User: What chemical problem does this site pose? The target is an aminoglycoside phosphotransferase domain-containing protein from Mycobacteriales, and the binder is a 77-residue minibinder.

Target: MAAAGALGYVDLMKPDSVADQPLAPLLEWATGRLAALGLTVTGAEEMRRRDWTLLARIHTGDGPFWAKASARAFAHEGPLLLDLARLRPGSVLEPVAVHRDNGWMLNRDGGETMRSGPLDRQVAGDSPRPPEWDSVLRAYAGLQYALGTQADVLRASGTPYLPPSRLVEVYRRFAEHDPGLVPAIAAAADELEQSGRLAPEHNDLYPGHVFRTTGAIFDWGDSLITHPFLSIRTHTDPRRQAYFDAWREFAPITDREIELSARLAPLTTLHSWLSIDTAPGSAGERFAPFVADMLARLRRAFS

Starting binder: MRKMTREELKYELDQFKNAVQDFQFDHNSPEAVKLYEQVRDALSEGLSADELQEALDKAIERVEEMMDENGYDMDYW

In silico complex, binder last:
């Protein structure tokens, strides 16, 4: 089976999906775990159904809880949250329960996020970030630095390992990649890896993924063990200087390291999208314009 | 909205893109994608910051209407 084409697309390119997973087993599990804590479920509803996520809200006398089933590519989220809650208390909300084999987790409600409206849009005349955002970025930098020595622990719990030197393999997975850019991408990635920095990289950190009351960071499903700066969110954040200043309190961060990571950052986004089914009529087909945008960003950065 | 610099508008466009990505995935809205693409292309074509901000504000308003029409909520676990 070496033939190229639609039928030559091997099964390892078709990600595991939860889109057709029945809700009832997840709710039965969550209800049992809540009952063991003395909490009675009074209702539940399905809130989201994607190829990679099935999400239900569960009502109790103590407020809502959230039950989440993640596809295999993202099933590390629950175990990762348990590790983060243990290793950096207060950085996340500790899951109430995790079903490791099924990729399920049960969480208490975190309340309002730091997002400014549906589109995270700034109100007229003000900064595009809430005033507490610098503190979140500084705490996140500290978390990444502290847990860099725990990379083996986080990998053992299932967090994917994608060091900079493997980013060129991600690039090659996209049919519309430019083979002429491969040497430059590989060289930049190899140079970045010489820093030796590894950390848990959230890979989607913005105010909509931080609970306002606690400052706890959530939605770690895209997370990687990689260089700490390999996220587009980091390099496009208008407060990013606070993040890099915090890192410089811990380590001798150079402008070159920041530049290389900014150029390579689209590749960790594209890695998350490799887990999306690209078959005609699937959700992945809907992402084609956004894949093209990421590839165009790489062409600008390496041309 | 106050007048924004070009750098601020690039940030706002990224936020708009991320929201359209989520909405497109959940609701398959080619119109929302087209609205994003039009503003993205306007930025590449060198429109003034004032012209770009007007285009972005109109596109955002329309997408927000579409989200409301669909009962779309983005604040989940």
């Amino acid at each position: 089976m070496a033939a190229a084409g639609a039928l030559g697309y091997v099964d390892l390119m078709k990600p595991d999906s939860v889109a057709d997973q029945p809700l009832a087993p997840l709710l039965e599990w969550a209800t049992g775990r809540l009952a063991a804590l003395g909490l009675t479920v009074t209702g539940a509803e399905e809130m989201r159904r994607r190829d990679w996520t099935l999400l239900a809200r569960i009502h109790t006398g103590d407020g809502p809880f959230w039950a989440k089933a993640s596809a295999r590519a993202f099933a590390h989220e629950g175990p990762l949250l348990l590790d983060l809650a243990r290793l950096r208390p207060g950085s996340v909300l500790e899951p109430v329960a995790v079903h490791r084999d099924n990729g399920w987790m049960l969480n208490r409600d975190g309340g309002e996020t730091m997002r400014s409206g549906p589109l995270d849009r700034q109100v007229a005349g003000d900064s595009p970030r809430p005033p507490e955002w610098d503190s979140v970025l500084r705490a996140y930098a500290g978390l990444q630095y502290a847990l860099g020595t725990q990379a083996d622990v986080l990998r053992a719990s299932g967090t994917p390992y994608l060091p900079p030197s493997r980013l060129v393999e991600v690039y090659r997975r996209f049919a519309e990649h430019d083979p002429g850019l491969v040497p430059a991408i590989a060289a930049a990635a190899d140079e970045l890896e010489q820093s030796g920095r590894l950390a848990p990289e959230h890979n989607d950190l913005y105010p909509g993924h931080v609970f306002r009351t606690t400052g706890a960071i959530f939605d770690w499903g895209d997370s990687l063990i990689t260089h700490p700066f390999l996220s587009i969110r980091t390099h496009t954040d208008p407060r990013r200087q606070a993040y890099f200043d915090a890192w410089r309190e811990f380590a001798p961060i150079t402008d070159r390291e920041i530049e290389l990571s900014a150029r390579l950052a689209p590749l960790t986004t594209l890695h998350s999208w490799l887990s999306i089914d690209t078959a005609p009529g699937s959700a992945g087909e809907r992402f084609a314009p956004f894949v093209a945008d990421m590839l165009a960003r790489l062409r600008r950065a390496f041309s | 909205m106050r007048k924004m610099t070009r750098e601020e508008l690039k940030y706002e466009l990224d936020q708009f893109k991320n929201a359209v990505q989520d909405f497109q995935f959940d609701h398959n809205s080619p119109e929302a994608v087209k609205l994003y693409e039009q503003v993205r292309d306007a930025l590449s074509e060198g429109l003034s910051a004032d012209e770009l901000q007007e285009a972005l504000d109109k596109a955002i308003e329309r997408v927000e209407e579409m989200m409301d029409e669909n009962g779309y909520d983005m604040d989940y676990w």

Expert: The site mixes many arginines and several aspartates with aromatic and aliphatic side chains, so a binder must cover greasy surfaces while accommodating the charges beside them. Every structure and effect here is computed, and none is confirmed by experiment.

User: What happens with Y to F at position 11, Q to M at 21 and D to Y at 22?

Expert: The predicted effect is neutral, so the start remains the working design. F11 trades a hydrogen bond to target R129 for packing, M21 keeps the glutamine's contacts with target W273 and F290, and Y22 gains a hydrogen bond to target D204.

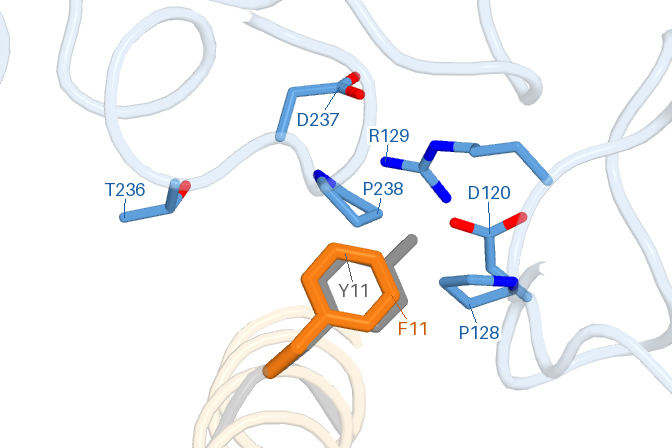
Y to F at 11 near target R129, T236 and P238, with the old side chain gray, the new one orange and target residues blue. The close-ups each come from a single predicted structure, whose polar contacts are dashed; only those that persist from model to model count as bonds in the text.

User: And E to W at 7, D to E at 26 and D to E at 75?

Expert: The modelled interaction gets much weaker. Position 7 stays off the target, and E26 adds a salt bridge to target R48. E75 leaves its salt bridge with target R115 for M47, R48 and W66, but no single change can be blamed.

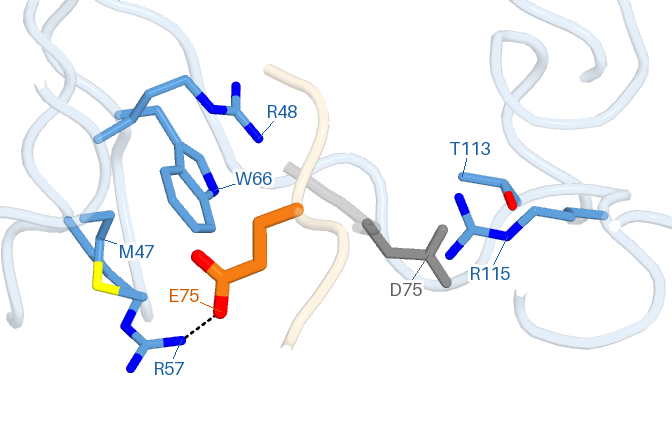
D to E at 75, with target M47, R48, W66 and R115.

User: What about F to Y at 25 alone?

Expert: This is predicted to be beneficial and enters the working design. The ring still lies against target R50, W52 and F287, and now also meets A283 and hydrogen-bonds to the backbone of D51. The added hydroxyl probably supplies a polar anchor without sacrificing packing.

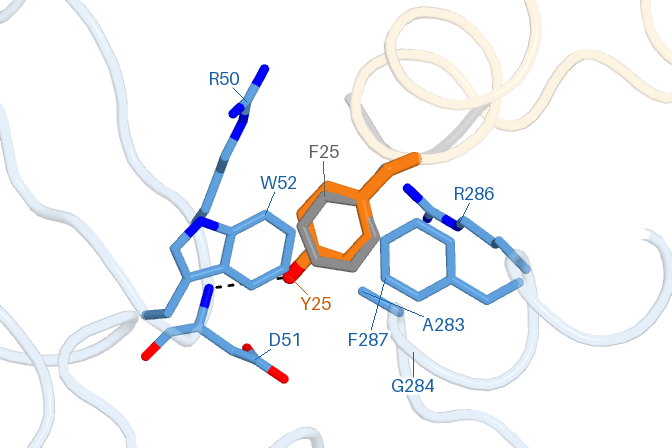
F to Y at 25, with target R50, D51, W52 and F287.

User: How do Q to Y at 21 and N to W at 28 fare?

Expert: The predicted effect is strongly negative. Binder Q21 sits against target W273, F287 and F290, whereas Y21 keeps only F290 and picks up P289, perhaps because a ring fits poorly there. Position 28 touches target R286 either way.

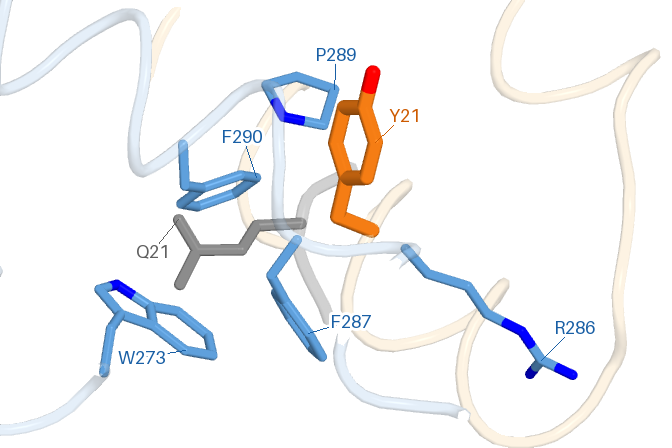
Q to Y at 21, with target W273, F287, P289 and F290.

User: And E to Y at 12 with Y to K at 36?

Expert: The pair is predicted to be very harmful. It removes binder E12's salt bridge to target R121 and Y36's contacts with target F290 and D293. The variant cannot be placed reliably, so its new contacts are unknown.

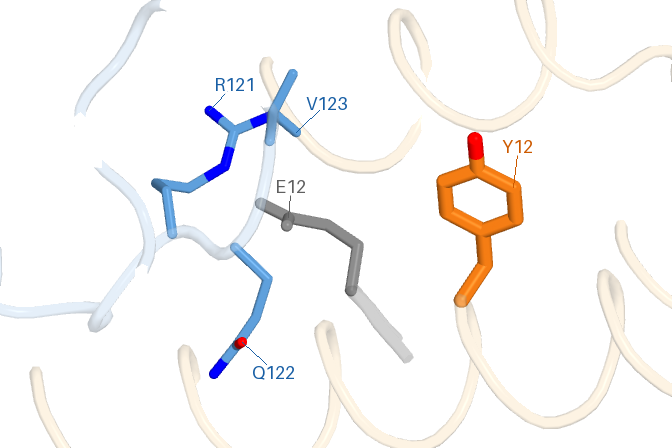
E to Y at 12, overlaid on the earlier pose, with target R121, Q122 and V123.

User: What follows from H to W at 27 and W to Y at 77?

Expert: The modelled interaction weakens. Position 27 only grazes target R286 in both forms. Y77 hydrogen-bonds to target D109 and G110 but gives up the tryptophan's contacts with L93, M105, N107 and F218, suggesting that the smaller ring underfills this largely hydrophobic pocket.

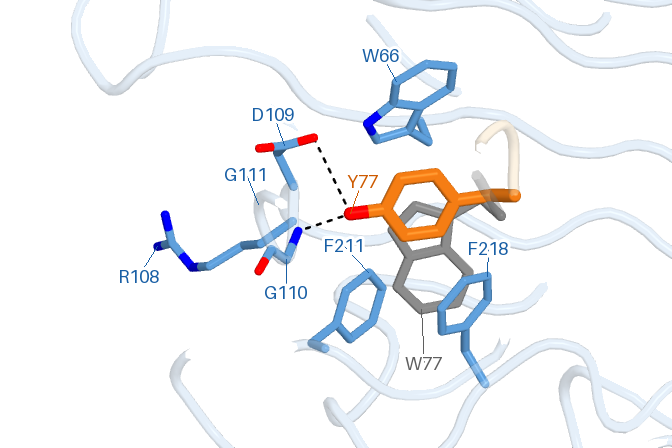
W to Y at 77, with target W66, D109, F211 and F218.

User: What about N to K at 18, Q to F at 21 and M to K at 74?

Expert: Together they are predicted to be strongly deleterious. K18 puts a positive charge beside target R233, and F21 abandons the three target aromatics for P289. Either could be costly, while K74 stays against target R115.

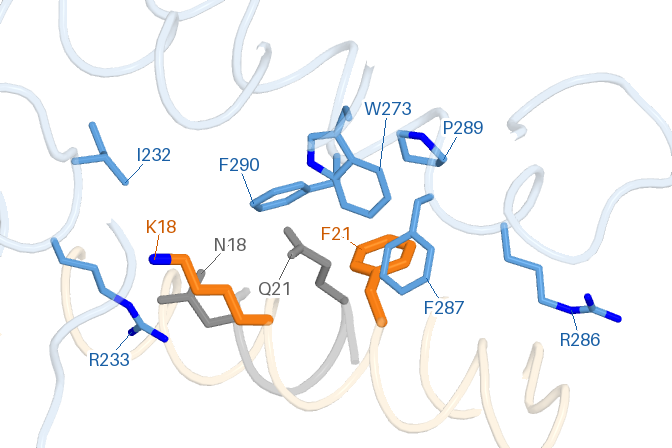
Q to F at 21 and N to K at 18, with target R233, W273 and F290.

User: And M to L at 4 with Y to W at 36?

Expert: The modelled interaction gets stronger, and both changes are kept. Position 4 touches target V123 as before. W36 loses the hydrogen bond to target D293 but covers P289 as well as F290 and D293. The broader ring may help, though it is not tested alone.

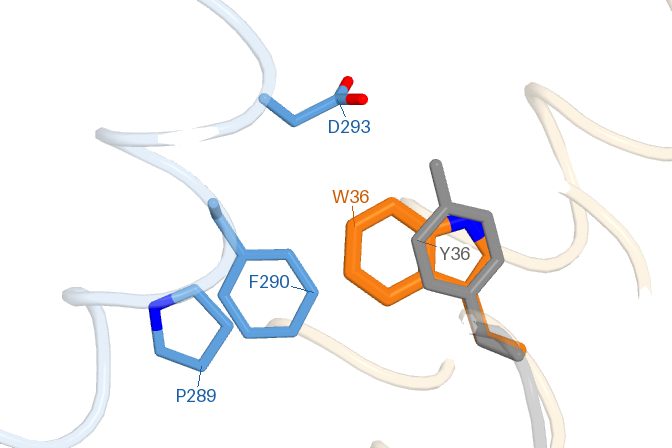
Y to W at 36, with target P289, F290 and D293.

User: How about Q to D at 15, Q to H at 24 and Y to L at 76?

Expert: The predicted effect is positive, so all three join the working design. D15 swaps hydrogen bonds to target D120 and R233 for a salt bridge with R129, despite D120's like charge. H24 keeps only packing against target R286, and L76 retains the tyrosine's partners, target M47, R48, L55 and W66. The salt bridge is a plausible but unproven source of the gain.

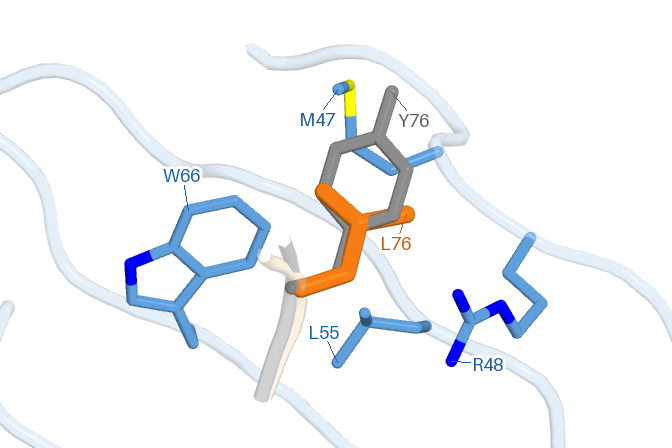
Y to L at 76, with target M47, R48, L55 and W66.

User: What does V to H at 63 do?

Expert: It makes the modelled interaction far weaker. Neither side chain consistently touches the target, so direct contacts do not explain this. A polar ring might disturb the packing of the binder's own third helix.

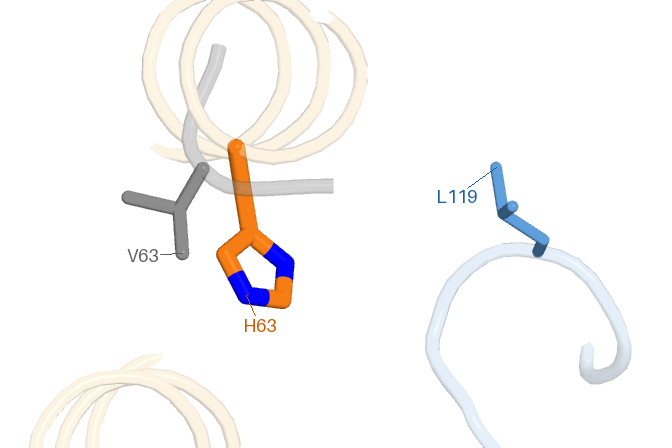
V to H at 63, with target L119.

User: And E to D at 64 with M to F at 74?

Expert: These are predicted to be harmless, with no gain, and neither is kept. D64 still touches target L119. F74 adds target P118 to the existing R115 contact, while binder D75 and L76 each lose some packing.

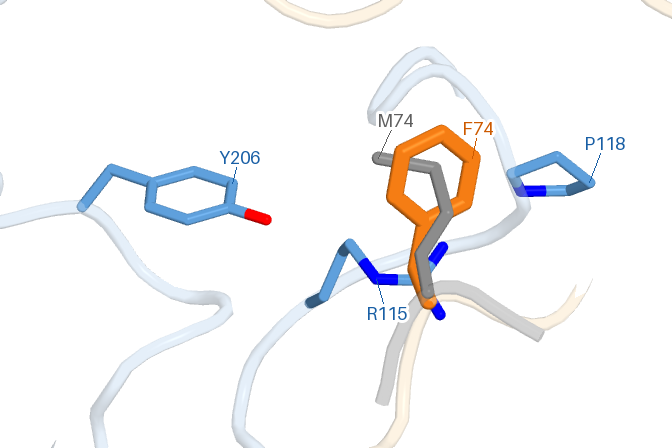
M to F at 74, with target R115, P118 and Y206.

User: What about A to Y at 19, M to W at 74 and D to E at 75?

Expert: The modelled interaction is essentially unchanged, and the working design stands. Y19 reaches beyond target L119 to R115, D120 and Y206, and W74 spreads along target R115 to P118. E75 loses the aspartate's bonds to target T113 and R115, so gains and losses may cancel.

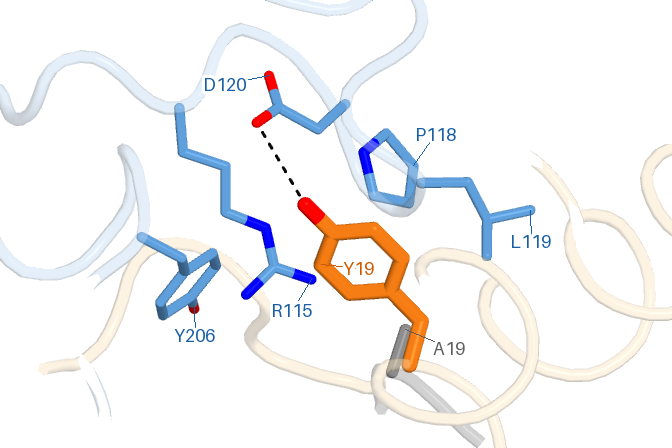
A to Y at 19, with target R115, L119, D120 and Y206.

User: And F to Y at 16, Q to Y at 21 and I to Q at 60?

Expert: The predicted effect is heavily negative. The more polar Y16 and Q60 both let go of target L119, and Y21 loses target W273 and F290. Poorer hydrophobic packing at either patch could be responsible.

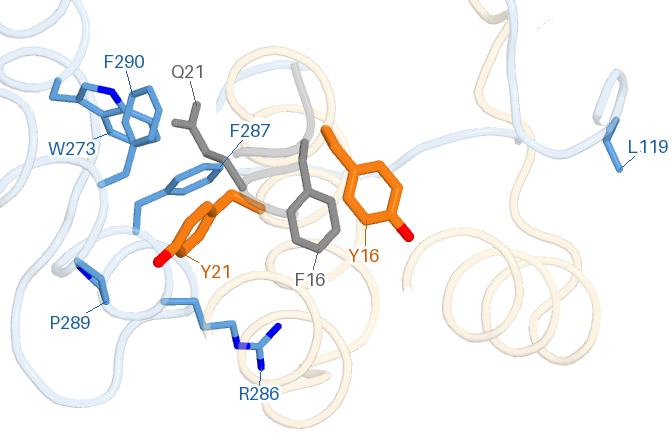
Q to Y at 21 and F to Y at 16, with target L119, W273 and F290.

User: What does M to F at 67 do?

Expert: It is predicted to be neutral and is not kept. The ring holds the methionine's contact with target L119 and adds P118, so this spot seems to accept either hydrophobic side chain.

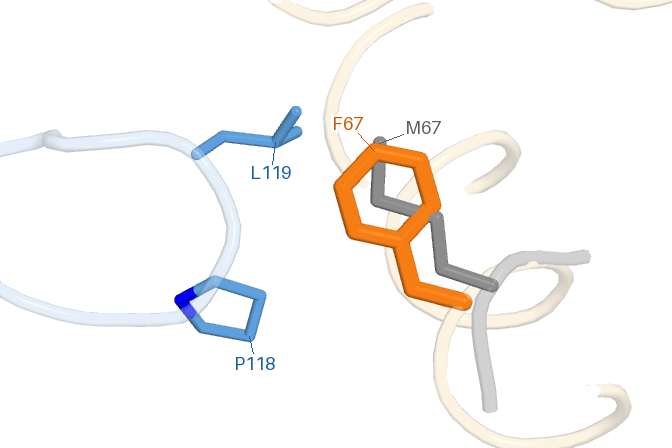
M to F at 67, with target P118 and L119.

User: How about H to Y at 24, V to I at 33 and L to R at 56?

Expert: This variant is predicted to be highly deleterious. Y24 gains target F290 while I33 loses it. R56, replacing a leucine that stays off the target, hydrogen-bonds to target Q122's backbone, and binder E12 loses its salt bridge to target R121. The new positive charge may disturb that region.

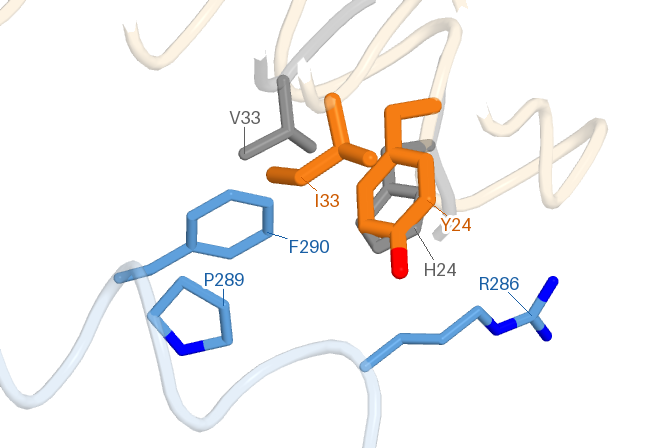
H to Y at 24 and V to I at 33, with target R286, P289 and F290.

User: And D to W at 15, Y to W at 25 and D to Y at 57?

Expert: The modelled interaction gets weaker. The new rings pack widely, but W15 forfeits the salt bridge to target R129, Y57 the one to target R121, and W25 the hydrogen bond to target D51. Extra packing apparently fails to replace these polar links.

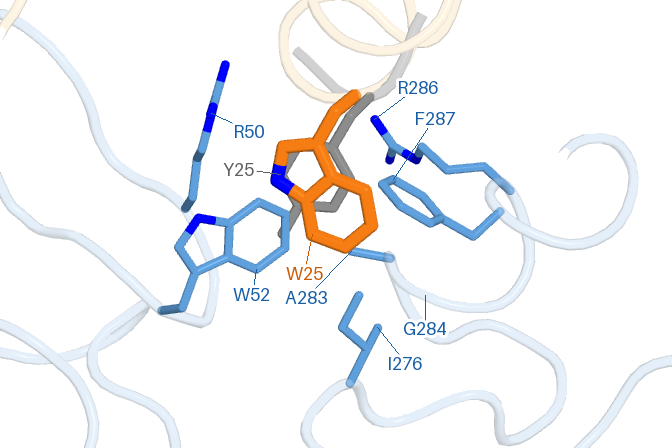
Y to W at 25, with target R50, W52, I276 and F287.

User: Which design comes out best, and what does this target want?

Expert: The best carries L4, D15, H24, Y25, W36 and L76. Its modelled interaction is much stronger than the start's, and its interface is predicted with confidence.

Final binder: MRKLTREELKYELDDFKNAVQDFHYDHNSPEAVKLWEQVRDALSEGLSADELQEALDKAIERVEEMMDENGYDMDLW

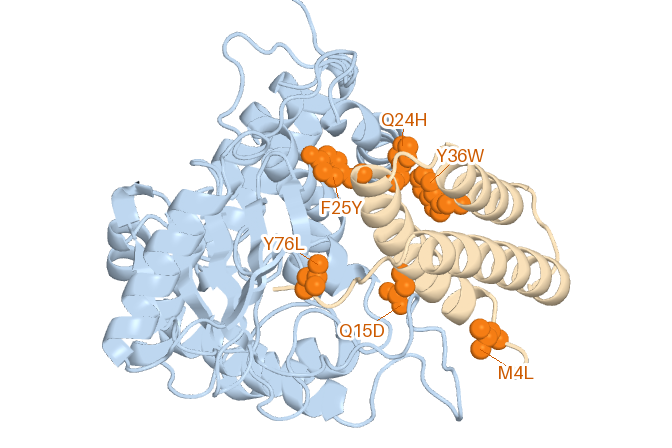
The final complex, with the target pale blue, the binder pale orange and changed side chains as orange spheres.

The predictions favor tyrosine at binder position 25, packing on target W52 and F287 while bonding to D51's backbone. That is the only gain isolated to one change. They also favor tryptophans at 36, over target F290, and at 77, in the pocket by target W66 and F218, with leucine sufficient at 76.

Elsewhere, the favored design has a slim, flexible side chain at 21, hydrophobic residues at 16, 60 and 67 around target L119, and acidic residues at 12, 15 and 57 facing target R121 and R129.

The predictions argue against histidine at 63 and, less cleanly because other changes came along, against rings at 21, lysine near target R233, and trading salt bridges for bulk.